The target is the Polymer-forming cytoskeletal protein from Turicibacter.

Target sequence: MDHKKQNLNISSKLHLVGGDYKKVHISGSGTFSGDLNCDTFQTSGKANLEGNLLTNQFYSSGKVLSTGALSCQEEIKVSGKACFEKSVTAKEIIVSGILESFEQISGEKVKVSGCVRAKSMKADEVFISGSMNVQELLQAQELTVSGWLNVSGGIEVEQIKVAGHVSCEGLLSGESVRLEAMSGSTFKEIGATEVEIMRSSMESGMTQMVGSLLNTLMGGLSPLKKVSGELIEADTITVEYAKISKISGHDIIIGPNCVIDEIEYSGSLSIDESSVVHHQVMV

Starting minibinder sequence: EPLTKFNEEIAENLLWTLGNSMQYGAFDIDKASEEDIEDLAEEFGVTADDFRRLAYAVKKALQ

Folding the sequences together gives this model.
């Protein structure tokens, strides 16, 4: 049964009760009390939502402030600023501006070239070329970080590849964990099947550009930073340019310029001559 | 003006974010509104002027 919903266009300052609309387009300022349901929500102006928003498509180049949740069936695109006090859900979430939720952001694919803040994040694929901060748990099948990721709780993935920076204050758990060796990434514990902390290239364009600009801005050469952490437990472990308190695994390769306090291995252990391992034991 | 008053972590985060965003066309400092710049600068804990300076330095480095 087709429902005749109407379009809502706001080019001035209006206060409305929510309801059911087809397309909501705000170029001025709209304040909605109660729940809002529409097929498409688009704003280049300002929207204040005092309830939940249910839509199929959400596009914002302006400002959206909501005390409620955003339930989007298909796509969220944020190039301005959007803040929701409750959860945010969509199949695809693309953020080139600022998106914040005080609760969970969840979806299938999340692409962040701007800034995202969330209490927790759950998605199939997460691609971060910008900045993301998660207070508690980030869960994904695949997590790719070429920008900057901070997680205060933990990370649970199948695969994580970090060419930029990750800081994880809890457990980083996965099947495959790969971190760029000179990224300055930090972790408390990694638990995985395979762990690689390896230098992909000192000549990569983005890494060289960031390093060069940082040296210029900080008034001198800023050294590339080792990856550091308390514990790695995995079946196979290869590390270089890392400072780690304890590594435990089956087959372990310690590449150049590592400082490791303790190693427990059950298969093989190889240690580069430039690295320091204080204690090692075969178990 | 010098950015040496920033801690290194803030500067590094911002450079990575701006570099990636601008390289892939997700952010254009010349088209950004003043309000967007102020919001982004606040998010990173820097002034709008410092944000602009960094963004233009990144733009120049990317050609």

Every structure and outcome described here was computed, and none was measured.

## Step 1: N13G and L40F

Introducing N13G and L40F into the starting binder left predicted affinity about the same. Gly13 gave up most of the asparagine's contact with target Trp148. Phe40 kept the leucine's packing against target Ile98 and extended it to Gly97 and Cys115. Elsewhere, binder Phe6 reached target Met218, while binder Glu8 lost its salt bridge to target Lys225. Gains and losses may have cancelled, and the starting sequence remained the working design.

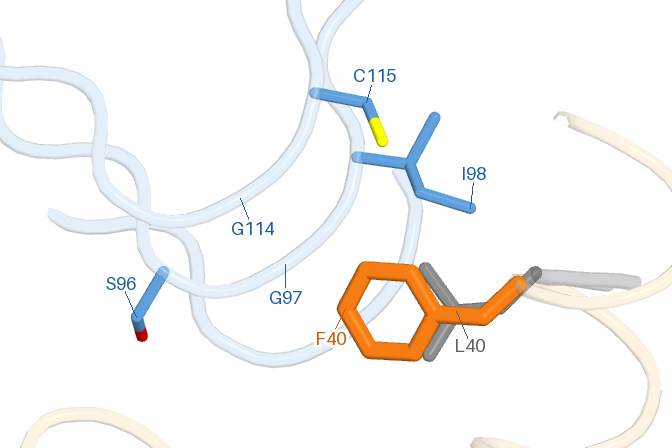
L40F near target Gly97, Ile98 and Cys115, with the old side chain in gray, the new one in orange and target residues in blue. Each close-up shows one of several predicted models, with close polar atoms joined by dashes; only those that persist from model to model count as bonds in the text.

## Step 2: E9D

With E9D, in the binder's first helix, predicted affinity was essentially unchanged. Glu9 had rested against target Trp148, whereas the shorter aspartate formed a salt bridge with target Lys225. This looked like an even trade, and the mutation was not kept.

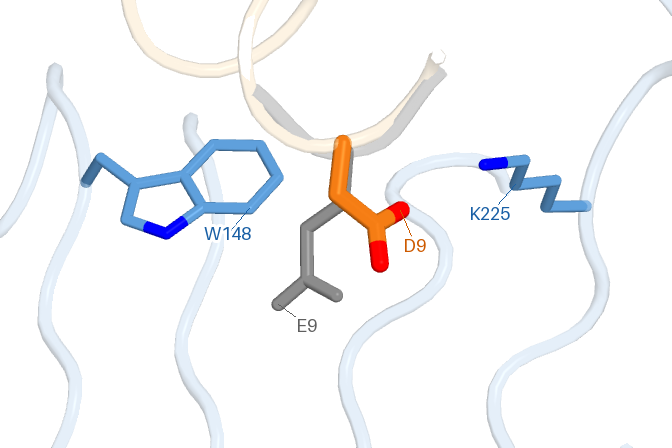
E9D with target Trp148 and Lys225.

## Step 3: T17R

The mutation T17R decreased predicted affinity and was dropped. Binder Thr17, in the first helix, had lain against target Gly130. The arginine could not be placed reliably, but a long, charged side chain may fit poorly so close to the target's backbone.

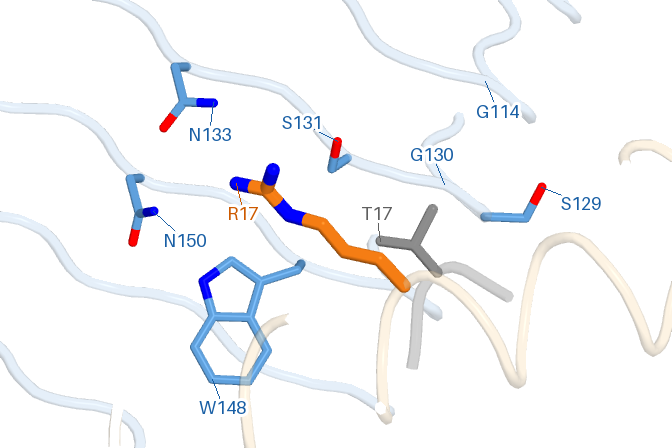
T17R with target Ser129, Gly130, Ser131 and Trp148.

## Step 4: A11I

A11I made no appreciable difference to predicted affinity. The larger side chain on the first helix packed against target Leu214, which alanine had only grazed. However, binder Ser21 lost its hydrogen bond to the backbone of target Ser113, and binder Leu62 lost contact with target Met209, possibly offsetting the gain. The working design stayed as it was.

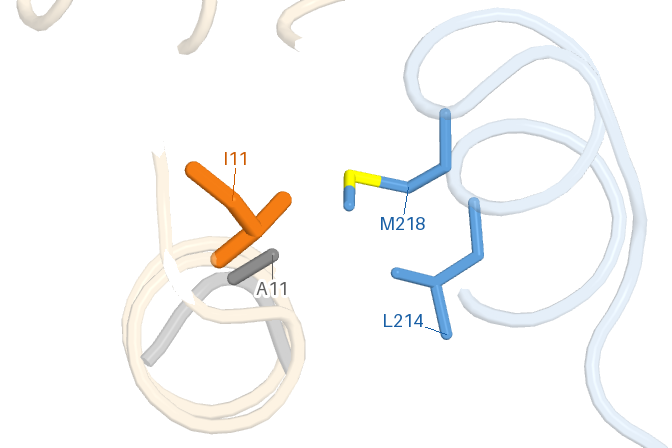
A11I with target Leu214 and Met218.

## Step 5: L3Y and E43D

When L3Y and E43D were made together, predicted affinity decreased, so neither was kept. Binder Leu3, in the opening loop, had touched target Leu217. Binder Glu43, in the second helix, had packed against target Cys115 and held target Arg117 through a salt bridge and a backbone hydrogen bond. The new geometry was uncertain, leaving tyrosine's bulk and aspartate's shorter reach as possible causes.

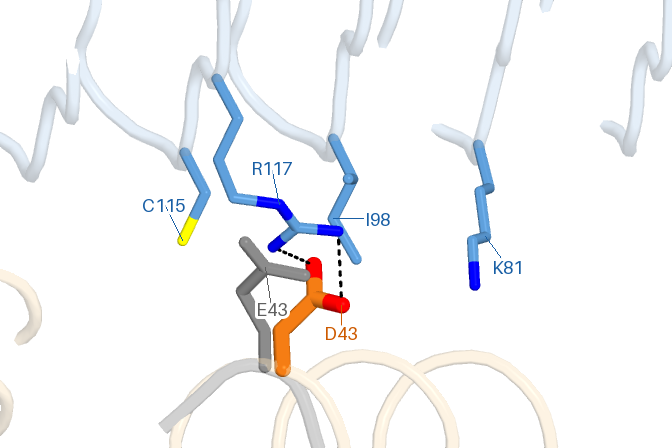
E43D with target Lys81, Ile98, Cys115 and Arg117.

## Step 6: L3V and V58K

Pairing L3V with V58K decreased predicted affinity, and the pair was discarded. Binder Leu3 and the third-helix residue Val58 had met target Leu217 and Met209, respectively, both on a hydrophobic helical surface. Neither replacement had a dependable modelled position. Valine may have been too short, or lysine's charge costly beside methionine.

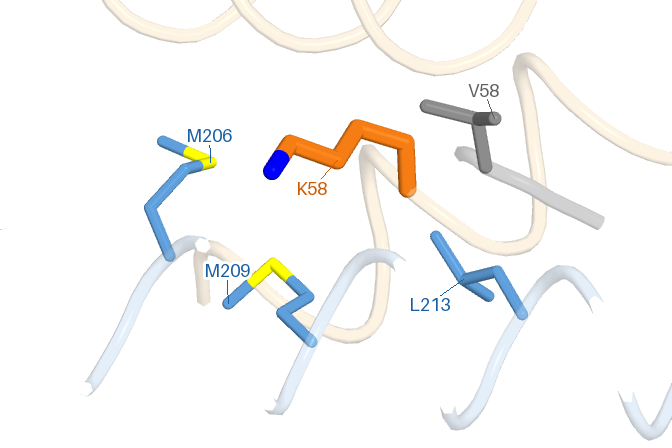
V58K with target Met206, Met209 and Leu213.

## Step 7: L15F and N20L

The first-helix mutations L15F and N20L decreased predicted affinity and were set aside. Binder Leu15 had nestled among target Val210, Leu213, Leu214 and Leu217, while binder Asn20 had hydrogen-bonded to the backbones of target Ser129 and Ser146. No trustworthy arrangement emerged for the variant. Phenylalanine might crowd the first site, and a leucine side chain cannot supply the hydrogen bonds at the second.

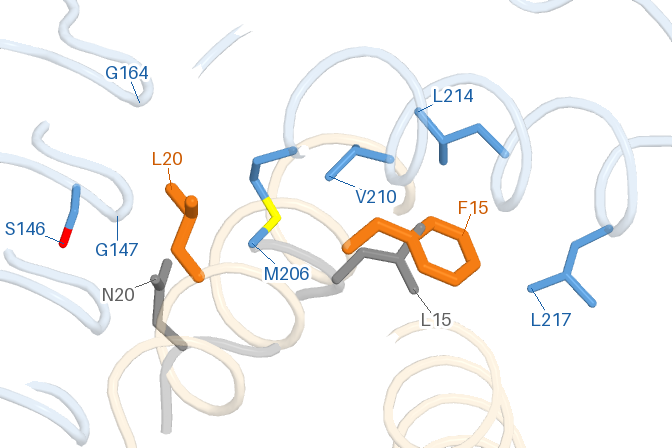
L15F and N20L with target Ser146, Met206, Val210, Leu214 and Leu217.

## Step 8: D36L

D36L, in the second helix, increased predicted affinity. Asp36 had only brushed target Ser79 and Gly80, but leucine settled against Gly80. Glycine leaves its backbone accessible, and covering it with a nonpolar group probably costs less than stripping water from a carboxylate. Although binder Asn20 lost its packing against target Ser146, and binder Ser21 its hydrogen bond to target Ser113, this variant became the working design.

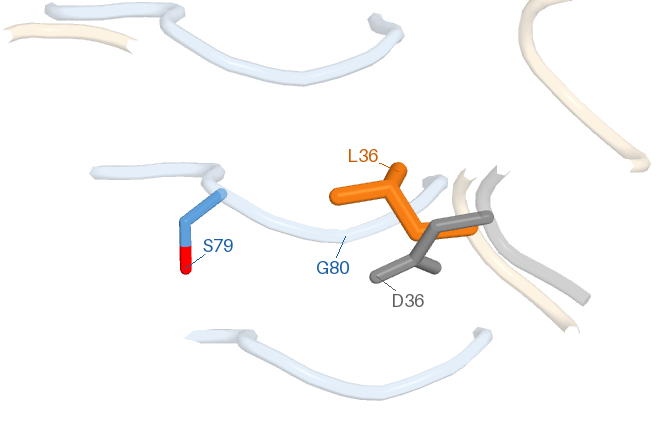
D36L with target Ser79 and Gly80.

## Step 9: E43K and L62F

Combining E43K with L62F caused a large decrease in predicted affinity, and both were rejected. Binder Glu43 had formed a salt bridge with target Arg117, and binder Leu62, near the chain's end, had touched target Met209. Putting a positive charge beside arginine is a plausible cause, but the new side chains could not be positioned with confidence, and Phe62 may have contributed.

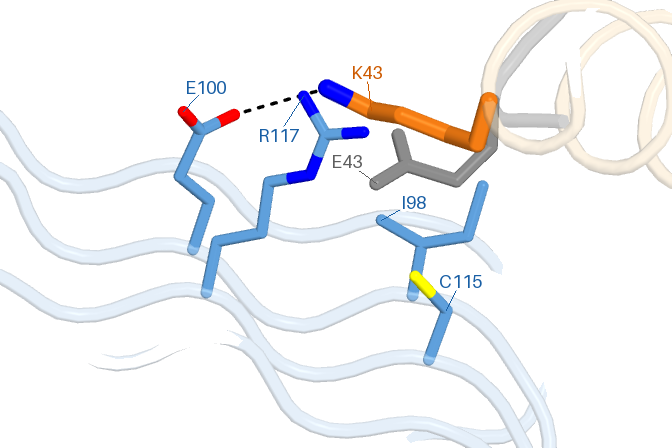
E43K with target Ile98, Glu100, Cys115 and Arg117.

## Step 10: E8Y

After E8Y, in the first helix, predicted affinity stayed roughly level. Like glutamate, tyrosine lay against target Leu214 and hydrogen-bonded to target Ser222. It added a hydrogen bond to the backbone of target Leu221, while binder Glu43 lost contact with target Cys115. The extra bond brought no evident net benefit, and the binder retained Glu8.

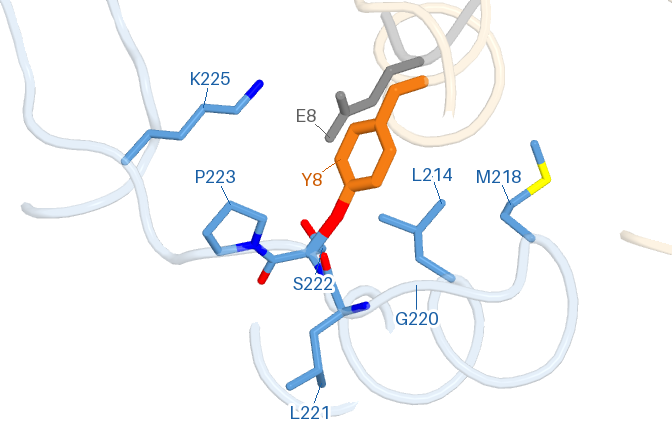
E8Y with target Leu214, Leu221, Ser222 and Lys225.

## Step 11: G19A and L36R

G19A and L36R together decreased predicted affinity and were not carried forward. Binder Gly19, in the first helix, had made glancing contact with target Met206 and Met209, and binder Leu36 had covered target Gly80. The variant's placement was unclear. An added methyl group may have crowded the methionines, or a charge at position 36 may again have been unfavorable.

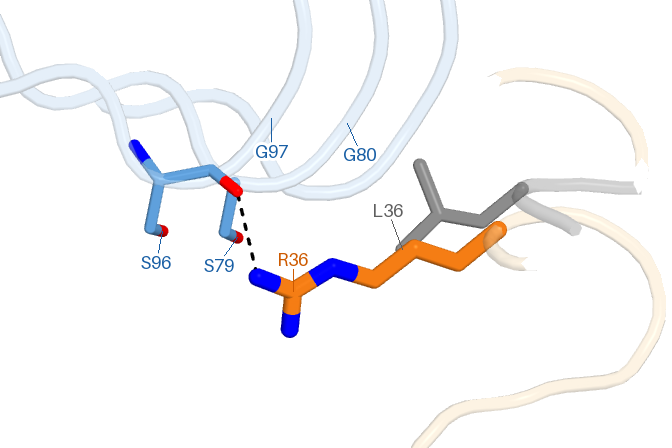
L36R with target Ser79, Gly80, Ser96 and Gly97.

## Step 12: L54V

The third-helix mutation L54V increased predicted affinity and entered the working design. Both leucine and valine packed against target Leu217. Binder Asn20 regained packing against target Ser146 but lost its hydrogen bond to target Ser129, and binder Glu43 lost contact with target Cys115. These shifts offer no clear explanation for the increase.

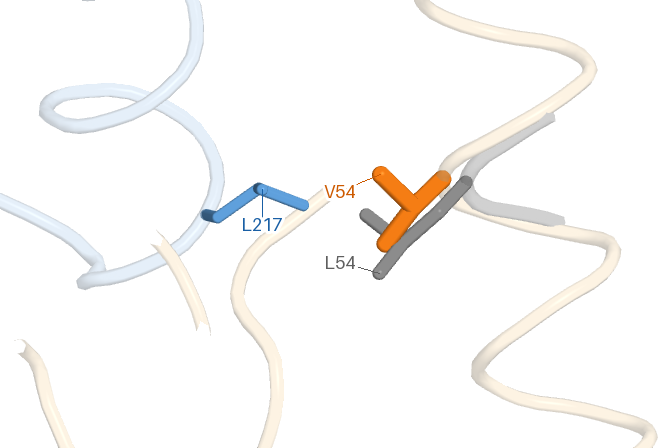
L54V with target Leu217.

## Step 13: N13I

With N13I, predicted affinity decreased sharply, so the mutation was dropped. In the working design, Asn13 of the first helix now hydrogen-bonded to target Ser131 as well as touching target Trp148. Isoleucine kept only the packing, suggesting that the polar bond mattered. Despite some new packing elsewhere, binder Glu8, Glu9 and Trp16 also lost interactions with target Lys225, Trp148 and Gly147, respectively.

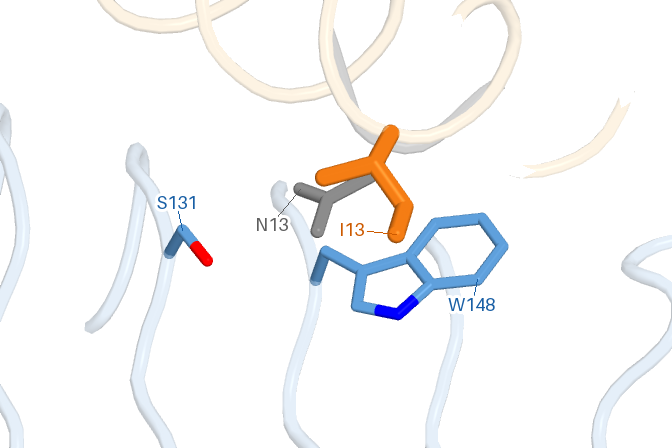
N13I with target Ser131 and Trp148.

## Step 14: N13G

On its own, N13G decreased predicted affinity and was not adopted. Glycine lost the hydrogen bond to target Ser131 and most contact with target Trp148, and binder Glu8 lost its salt bridge to target Lys225. The mutation may have been tolerated in step 1 because L40F compensated, or because Asn13 then had no such hydrogen bond to lose.

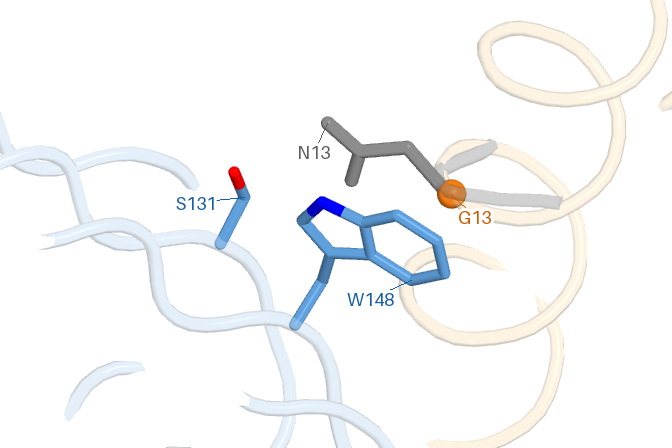
N13G with target Ser131 and Trp148.

## Step 15: N20L and Q23M

Making N20L alongside Q23M decreased predicted affinity, leaving the working design unaltered. Binder Met23 touched target Met206 as glutamine had. Binder Leu20 preserved packing against target Ser129, Ser146 and Met206, but lost the hydrogen bond to the Ser146 backbone. That loss would also fit step 7, although N20L was never tested alone.

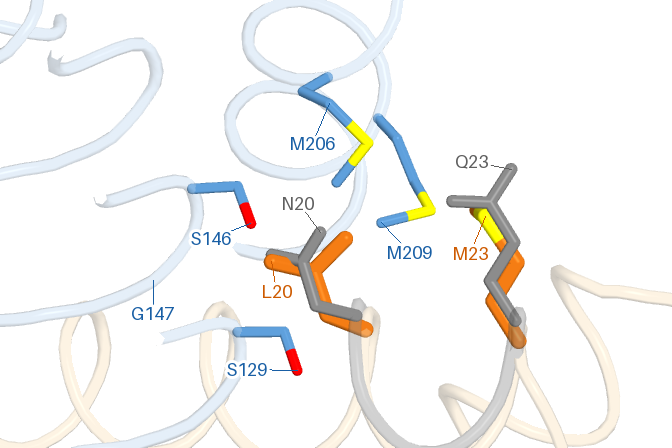
N20L and Q23M with target Ser129, Ser146 and Met206.

## Step 16: Y24E

Y24E, in the first helix, increased predicted affinity and was carried forward. Tyrosine had made no lasting contact with the target, whereas glutamate hydrogen-bonded to target Ser129. Binder Asn20 also recovered its bond to that serine's backbone. These polar gains apparently outweighed the packing lost by binder Thr17 and Asn20 against target Ser131 and Ser146, respectively.

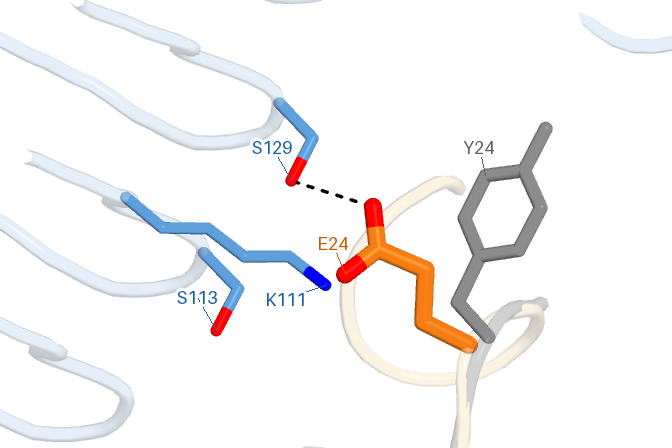
Y24E with target Lys111, Ser113 and Ser129.

## Step 17: E9D and A11I

When E9D and A11I were combined, predicted affinity increased, and both were kept. Binder Asp9 gained a salt bridge to target Lys225, this time without giving up target Trp148. Binder Ile11 packed against target Leu214 and Met218, which alanine had scarcely reached. Each mutation had been neutral alone in the starting binder, so the gain may reflect their pairing, the intervening mutations, or both.

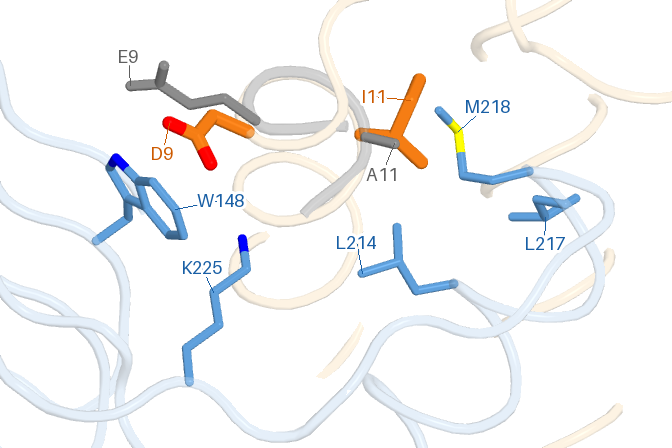
E9D and A11I with target Trp148, Leu214, Met218 and Lys225.

## The resulting design

The best design overall carried E9D, A11I, Y24E, D36L and L54V. Its predicted affinity was far higher than that of the starting binder, and its interface was modelled with confidence.

Final sequence: EPLTKFNEDIIENLLWTLGNSMQEGAFDIDKASEELIEDLAEEFGVTADDFRRVAYAVKKALQ

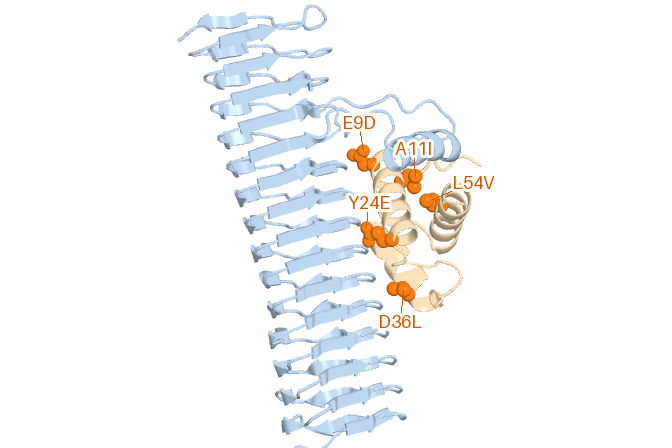
The final complex, with the target in pale blue, the binder in pale orange and side chains that differ from the start as orange spheres.

## What this target wants from a binder

The predictions favor nonpolar side chains against the target's helical surface from Met206 to Met218. Binder Leu3, Ile11, Leu15, Val54, Val58 and Leu62 covered it, along with Trp16, which also reached target Trp148 but was never varied. Larger was not always better, since valine outperformed leucine at position 54. On the binder's second helix, leucine at position 36 was preferred to aspartate against target Gly80, while binder Leu40 and Phe44 covered target Ile98 and Cys115.

Around target Ser129, Ser131 and Ser146, the predictions favor hydrogen-bonding partners, supplied by binder Asn13, Asn20 and Glu24. They also favor acidic residues facing the target's positive charges: binder Glu8, Asp9 and Glu12 at target Lys225, binder Glu35 and Asp39 at target Lys63, and binder Glu43 at target Arg117.

The clearest things to avoid in the binder are isoleucine or glycine alone at position 13 and arginine at position 17. Paired mutations suggest, less firmly, avoiding leucine at position 20, a shortened or reversed charge at 43, positive charges at 36 and 58, and extra bulk at 15 and 19.